# A minibinder against an exo-alpha-sialidase: reading the interface through its mutants

The surface this binder covered was a patch of beta strands and neighboring loops on an exo-alpha-sialidase from the spotted fever group. The binder was a 64-residue miniprotein with a helix and four strands. All structures and binding effects described here came from computation, not from experiment.

Target sequence, possibly a single domain: MLIFSKIGPYPRTWSGILSRSYDRGLTWQKPELLHGILGPARNKPLIYKNNILSPCSRESCIDDFSYIEYSSDLHTWNLSNPILPSNPKIFQKGYRGFIQPTLVSSNLPNKIIMLVRPRKTDALMSTYIHRSISINKGIYWSNLEPVNLLNPDSAIDAINLGDDTLLLAYNRVINHLKSRNILSLAISYDEGLNWYPIVIKNSTYPEGDIEYSNITSEEYSYPAIIIMSPDNNEIHVIYTFNRINLKHKVFQLLPK

Starting binder: MDELAKELSENGEILGIIEELDSPDKKLTNQIVRYGDDIYIVYILKYIEDGEVKYDTVVLKFLS

Predicted structure:
């Protein structure tokens, strides 16, 4: 078991630290400083063959971009290319950049899919989740292309369900003026090119939500999603509720 | 079509309609359904591929 943390007085000065457990979190070895390595921005690293891939972001006063830190031994680390939009004119259309990538493996060999959230320069502008792929085990990544999912400048997380089916936890946008008021899953059958929303929490629906609140503007933020093995049938979603509490939802994926 | 998805969508108590789409080439229903003592999210996408009707279904049973 591995824990990544950050140390430093300011975000731009942060350096990664790594702690290891060989007994499923009962005891921990002395923390190791990852010299010159930032560590994951938000989302879980991907273990892929003999490598660990850490989804990273660099944030500045001008722009924000994503990249991957990767290692085969947890001591020597390398960087991917910076992962940039195919059309830089989107920076004239309300984008500041792209941060906090989530990684999923493909059923195709050496192929990995990235989804990344936009950063907005203006809260009222429409911005989209973007997609990149690697065909060489996460070493090089394609330019970002938008997928047809609006995003309110909020965190996302994804898993592979098998059969090239992906599941994404995110905030669905219906109204720009209310961000993060809808917690949704989205499903893709084509490696993240096309997505179909499956809403699981909506603070603005009057009826039919199993956890409907009397508060008309509840916030669901920072989703994390995993699927449990060996059964591959339990989906766990954790999120922050109204910036106060952690909530945990468990679903059973029923067989086709 | 998945028989469980069909059973829940036809015979379950609809607690909420998350999304519906009906167009010439596809139909989507996404519902929260009570069936017996359990609550489900039922997603059904009907579409046409190569002249044949196809279904993509997801059934999530709420555990906690």

Below, residues numbered up to 64 belong to the binder, and higher numbers to the target. Each mutant was built on and compared with the baseline, the best design up to that point.

## The sheet face and the C-terminal tail

The first mutant was L4Y+L15F+I18V+L63G. Leu4 had rested on target Leu254, while Leu15 and Ile18 only grazed the target. Leu63 had lain against target Val250, Phe251 and Gln252, sharing a backbone hydrogen bond with Val250. The mutant ranked far lower and could not be placed reliably. Losing the Leu63 side chain was one plausible cause among the four.

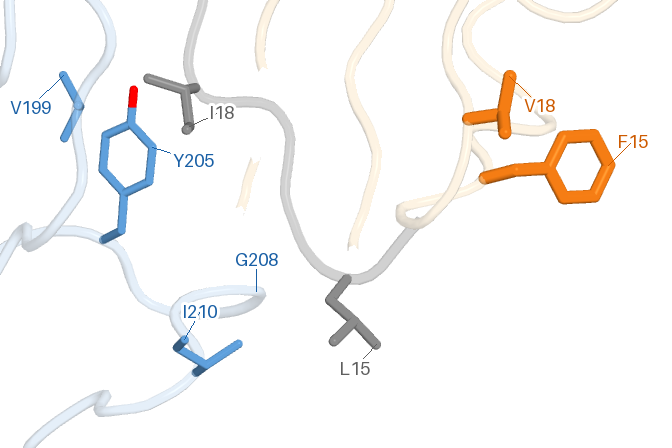
L15F and I18V overlaid on the baseline pose near target Val199 and Ile210, with old side chains gray, new ones orange and target residues blue. Only one of the repeated predictions is pictured each time, with dashes for its possible hydrogen bonds; the description keeps to bonds found in a majority of the models.

I41R+L60V altered Ile41, which touched target Ile198, and Leu60, which touched Phe251 and Leu253. It was predicted to bind much worse, with no dependable binding geometry. A charge beside a greasy patch and a shorter hydrophobic side chain could each have hurt.

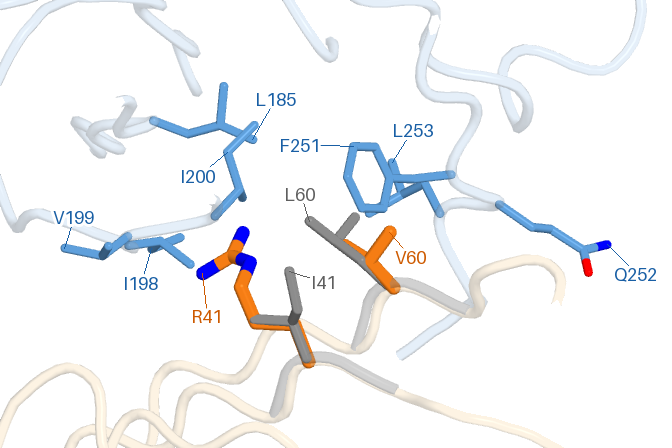
I41R and L60V overlaid on the baseline pose near target Ile198, Phe251 and Leu253.

Next came E19L+Y40L+Y43F+L63A. Glu19 had no consistent partner, Tyr40 leaned on target Leu254, Tyr43 brushed Tyr189, and Leu63 covered Val250 through Gln252. This mutant ranked lower, and its placement was uncertain. Trimming Leu63 was again a suspect, though not isolated.

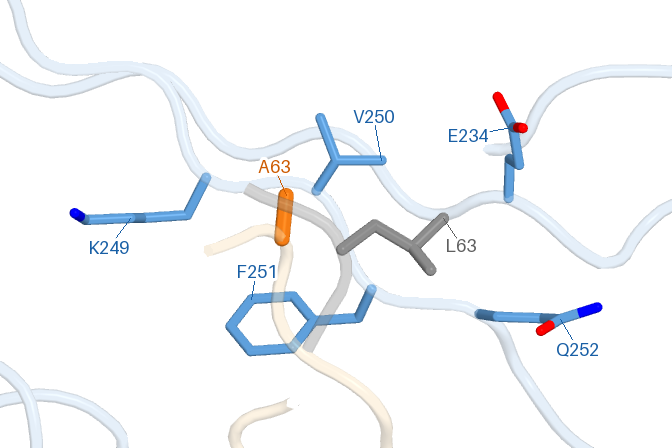
L63A overlaid on the baseline pose beside target Val250, Phe251 and Gln252.

Y43I+S64N replaced Tyr43, at the fringe of target Tyr189, and the terminal Ser64, whose backbone bonded to that of Val250. The pair was predicted to stabilize the complex and became the baseline. Ile43 met target Ile198, and Leu45 gained contact with Tyr189. Asn64 hydrogen-bonded to the backbone of His248 and Val250, while its own backbone bonded to Lys249. Either the added packing or the amide's reach to exposed backbone could have explained the gain.

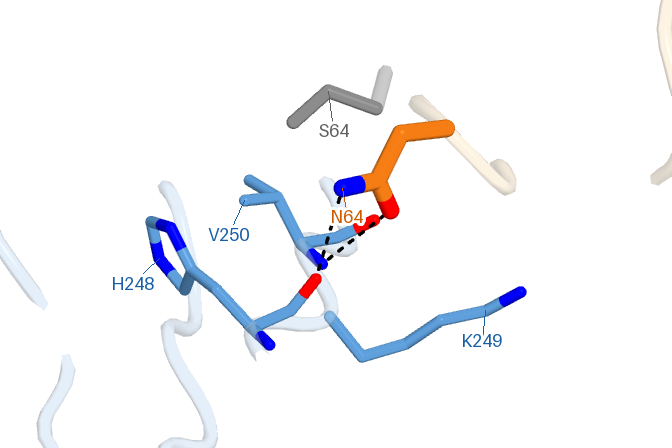
S64N with target His248, Lys249 and Val250.

In E20D+L63S, Glu20 had lacked a steady contact, whereas Leu63 had nestled among target Glu234, Val250, Phe251 and Gln252. Predicted binding was far worse. Asp20 reached target Tyr196, but Ser63 kept only Val250, and Asn64 lost its bonds to the target backbone. The leucine probably held the tail in position for its neighbor.

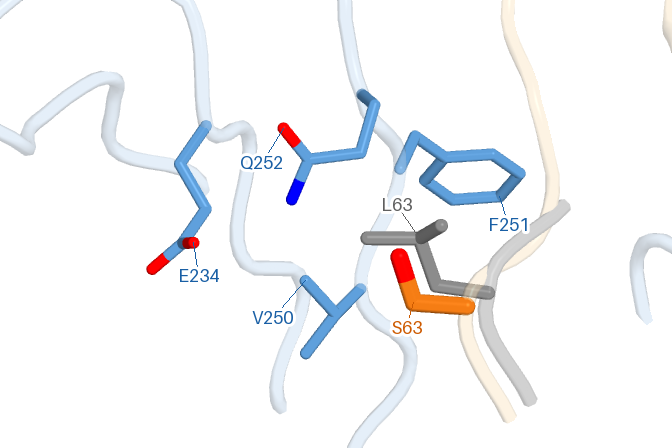
L63S with target Glu234, Val250, Phe251 and Gln252.

L28M+L63P changed that same tail leucine along with Leu28, which sat on target Tyr196. It ranked far lower, and no trustworthy pose emerged. Proline has no backbone NH and restricts the chain, so it may have disrupted pairing with target Val250.

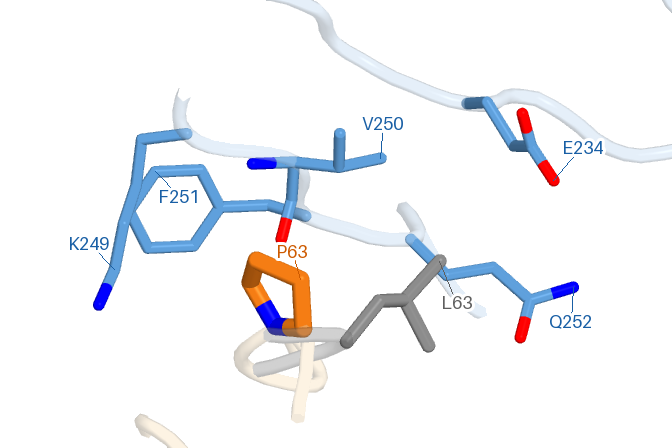
L63P overlaid on the baseline pose near target Val250, Phe251 and Gln252.

## Along the paired strands

N30G+L60F involved Asn30, which skimmed target Pro197 through Val199, and Leu60, on the binder's fourth strand against Leu253. The mutant was predicted to destabilize the complex. Gly30 made no steady contact, while Phe60 spread over target Leu161, Leu167, Ile187, Ile235 and Leu253. Leu15 gained Glu207 and Asp56 lost Tyr189. The broader packing did not explain the result; the ring may have shifted the sheet, or glycine may have weakened its strand.

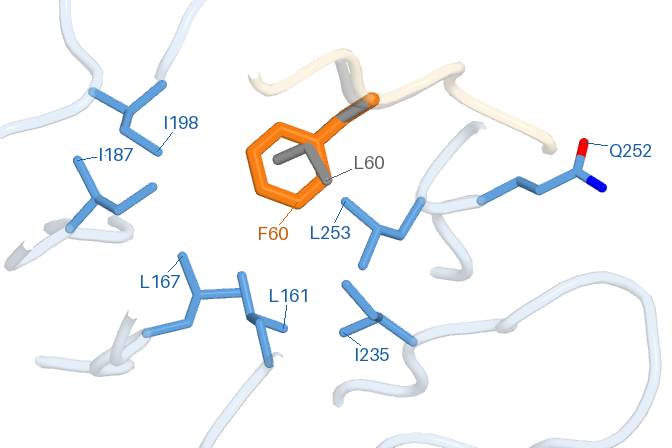
L60F among target Leu161, Leu167, Ile187, Ile235 and Leu253.

Before L28A+F62D, Leu28 had contacted target Tyr196 and Phe62 had contacted Phe251. This mutant ranked higher, and both substitutions were carried forward. Asp62 still touched Phe251 and added a salt bridge to target Lys249. Ala28 kept Tyr196, now joined by Leu45, although Ile32 lost Ile200. The charge pairing was a likely contributor, but was never tested alone.

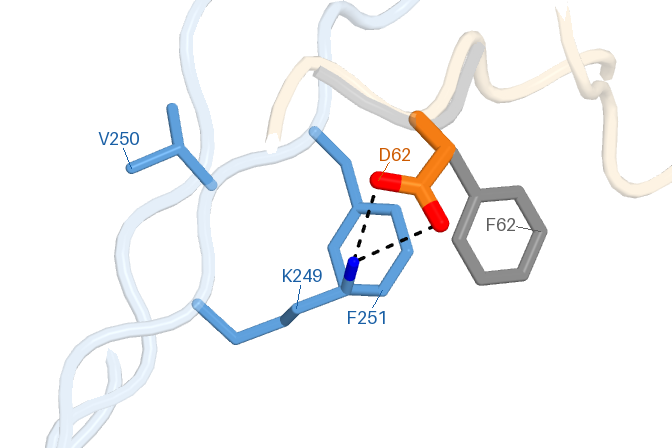
F62D with target Lys249, Val250 and Phe251.

E20Q+I41Y+V59I+K61S followed. In this baseline Glu20 formed a salt bridge with target Arg172 and touched Pro197, and Ile41 met Phe251. Val59 and Lys61 paired with the backbone of Leu254 and Gln252 respectively, both resting on Leu254. The mutant was predicted to bind far worse and gave no reliable pose. A lost charge pair or crowding by Tyr41 might have been responsible.

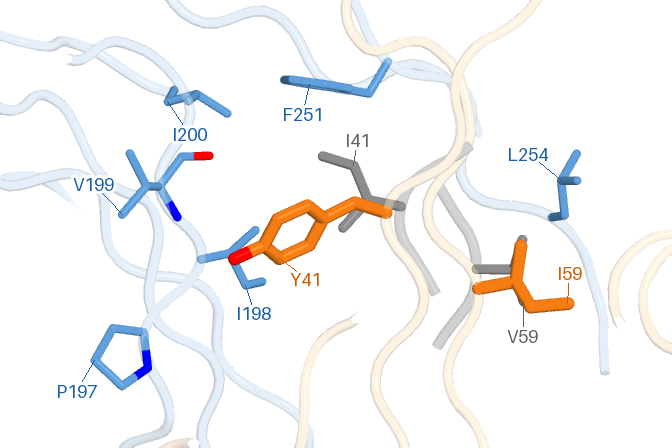
V59I and I41Y overlaid on the baseline pose near target Ile198, Phe251 and Leu254.

V58F+V59I enlarged Val58, which lay on target Ile187 and Tyr189, and Val59, the partner of Leu254. It ranked lower. Both positions kept their contacts and Phe58 added target Lys256, but Asp2, Leu4 and Ile41 lost Lys256, Leu254 and Phe251 respectively. The extra bulk perhaps pushed other parts of the binder away.

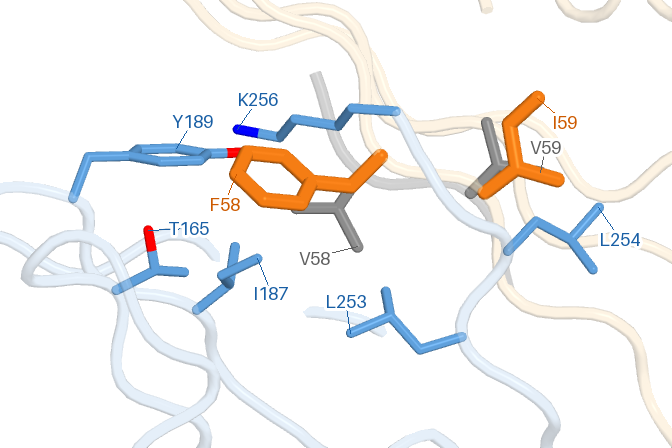
V58F and V59I with target Ile187, Tyr189, Leu254 and Lys256.

K61H+N64D changed Lys61, beside target Gln252 and Leu254, and Asn64, bonded to the backbone of His248 and Val250. A large destabilization was predicted. His61 preserved the lysine's contacts, but Asp64 hardly engaged the target. Aspartate lacks asparagine's side-chain hydrogen-bond donor, which probably mattered opposite backbone carbonyls.

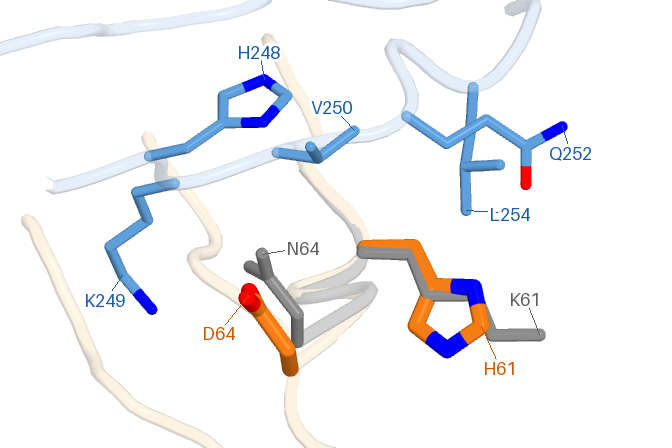
N64D and K61H with target His248, Val250, Gln252 and Leu254.

In K26Y+K61I, Lys26 had only glanced off target Asn194 and Tyr196, while Lys61 had paired with Gln252 and touched Leu254. The mutant ranked lower. Tyr26 settled on Tyr196, and Ile61 retained the old contacts while adding packing against Gln252, so the contacts offered no explanation.

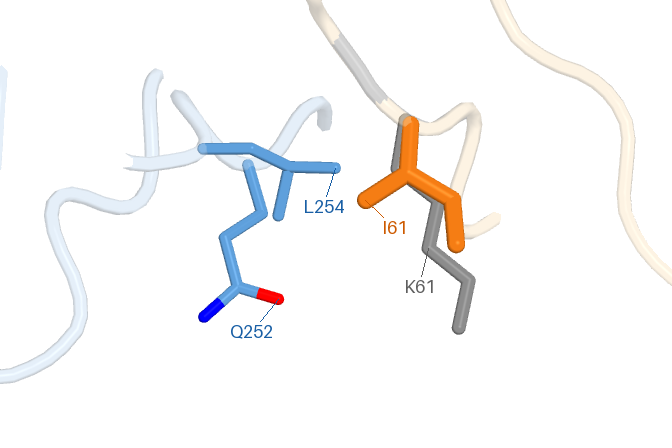
K61I with target Gln252 and Leu254.

L45I+N64M swapped Leu45, which bridged target Tyr189 and Tyr196, and the hydrogen-bonding Asn64. Binding was predicted to be worse. Ile45 kept both tyrosines. Met64 lay against target His248 and Val250 and bonded to Lys249 through its backbone, which apparently did not make up for the missing amide.

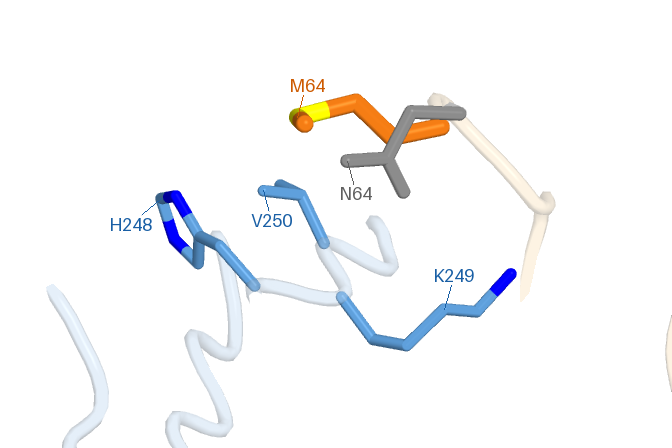
N64M with target His248, Lys249 and Val250.

## The hydrophobic center and its rim

I43V+N64I shortened Ile43, on target Ile198, and removed the amide that bonded to His248 and Val250. It ranked below the baseline. Val43 still reached Ile198, while Ile64 touched Val250 and made a backbone bond to Lys249. As with methionine, the lost side-chain hydrogen bonds seemed the likeliest cost.

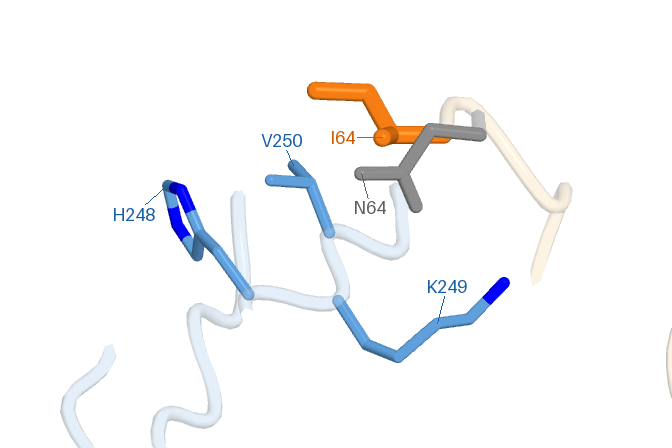
N64I with target His248, Lys249 and Val250.

L21K+I43F+D56K+V58A spanned three strands. Leu21 had touched target Tyr196, Ile43 had touched Ile198, and Asp56 and Val58 had both met Tyr189, with Val58 also on Ile187. The mutant was predicted to bind far better and became the baseline.

Phe43 now reached target Leu167, Ile187 and Ile198, and Ile18 gained Arg172, Pro197 and Ile198. Lys56 kept Tyr189, Ala58 made only faint contact, and Lys21 had no steady partner. The small alanine may have left room for the ring to fill a hydrophobic patch. Phe43 had appeared earlier in a lower-ranking mutant that retained Val58, which fit this idea, though other substitutions clouded both cases.

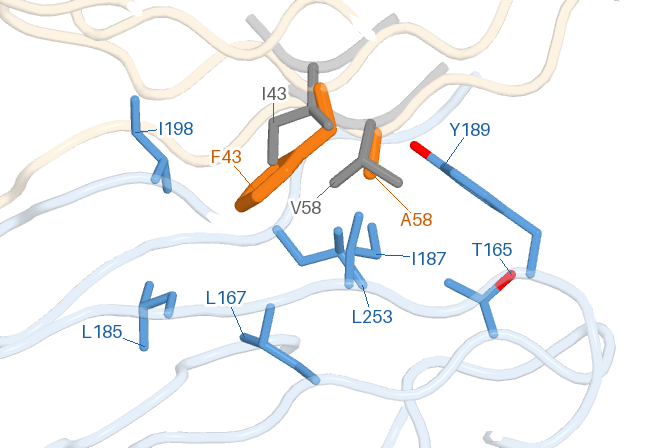
I43F and V58A with target Leu167, Ile187, Tyr189 and Ile198.

D22V+N30L+L60E+L63I replaced Asp22, hydrogen-bonded to target Tyr196, and Asn30, bonded to the backbone of Tyr196 and Pro197. Leu60 had sat among Ile235, Phe251 and Leu253, and Leu63 along Val250 through Gln252. The mutant ranked far lower, with no credible placement. A carboxylate in a hydrophobic site was probably costly, as was removing two polar partners of the target.

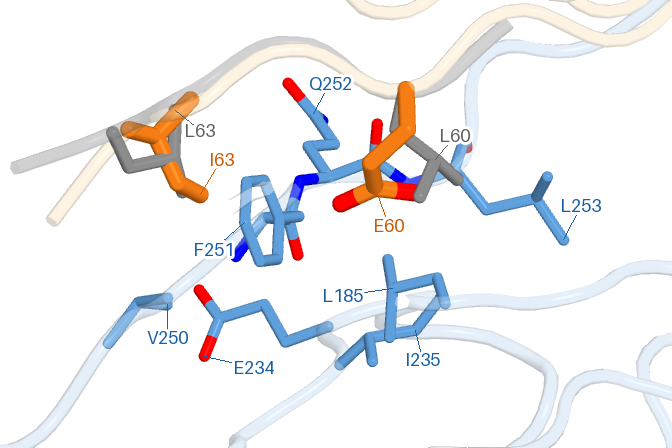
L60E and L63I overlaid on the baseline pose near target Ile235, Val250, Phe251 and Leu253.

I17K+I18V altered Ile17, which lightly brushed target Ile198 and Glu207, and Ile18, which rested on Arg172, Pro197 and Ile198. It ranked about the same, so the baseline stayed. Lys17 remained marginal and Val18 lost only Arg172, suggesting some tolerance at this edge.

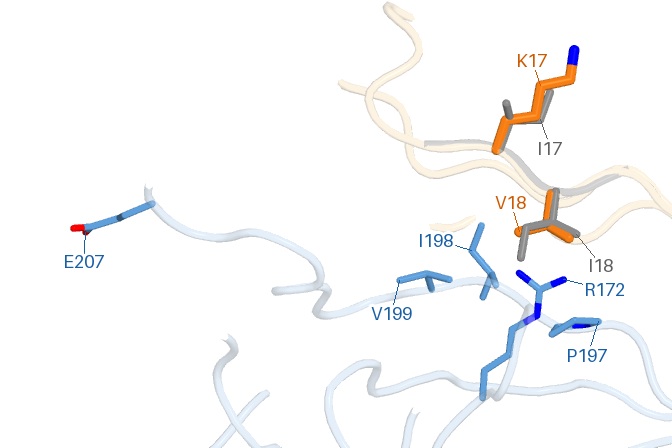
I18V and I17K with target Arg172, Pro197, Ile198 and Glu207.

## The interface as a whole

The best design carried L21K+L28A+Y43F+D56K+V58A+F62D+S64N relative to the start. It ranked far higher than the starting binder and had a confidently predicted interface.

Final binder: MDELAKELSENGEILGIIEEKDSPDKKATNQIVRYGDDIYIVFILKYIEDGEVKYKTAVLKDLN

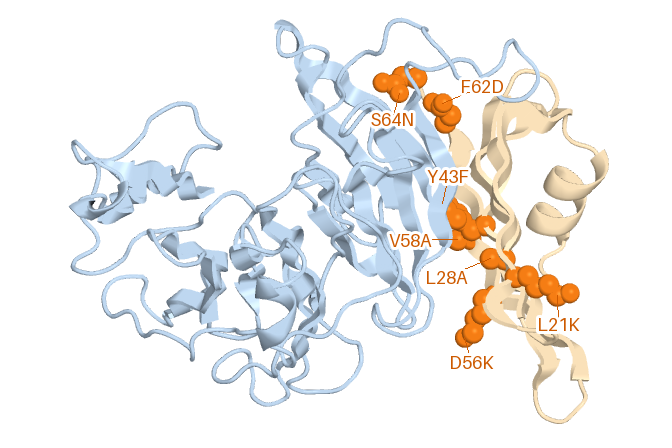
The final complex, with the target pale blue, the binder pale orange and side chains that differ from the start as orange spheres.

The predictions favored backbone pairing from binder positions 59, 61 and 63 to target Leu254, Gln252 and Val250. Beside it they favored a hydrophobic face: Ile41 on Ile198 and Phe251, Leu60 among Ile235, Phe251 and Leu253, and Phe43 over Leu167, Ile187 and Ile198, accompanied by a small residue at 58. At the tail, the preferred set was an acid at 62 facing target Lys249, leucine at 63, and asparagine at 64 bonding to the target backbone. Polar Asp22 and Asn30 supplied hydrogen bonds around target Tyr196.

Since substitutions always came in groups, the warnings are inferences. The predictions disfavored mutants with a charge at 41 or 60, phenylalanine at 58 or 60, or any tested replacement of Lys61, Leu63 or Asn64, even when the new side chain touched more of the target.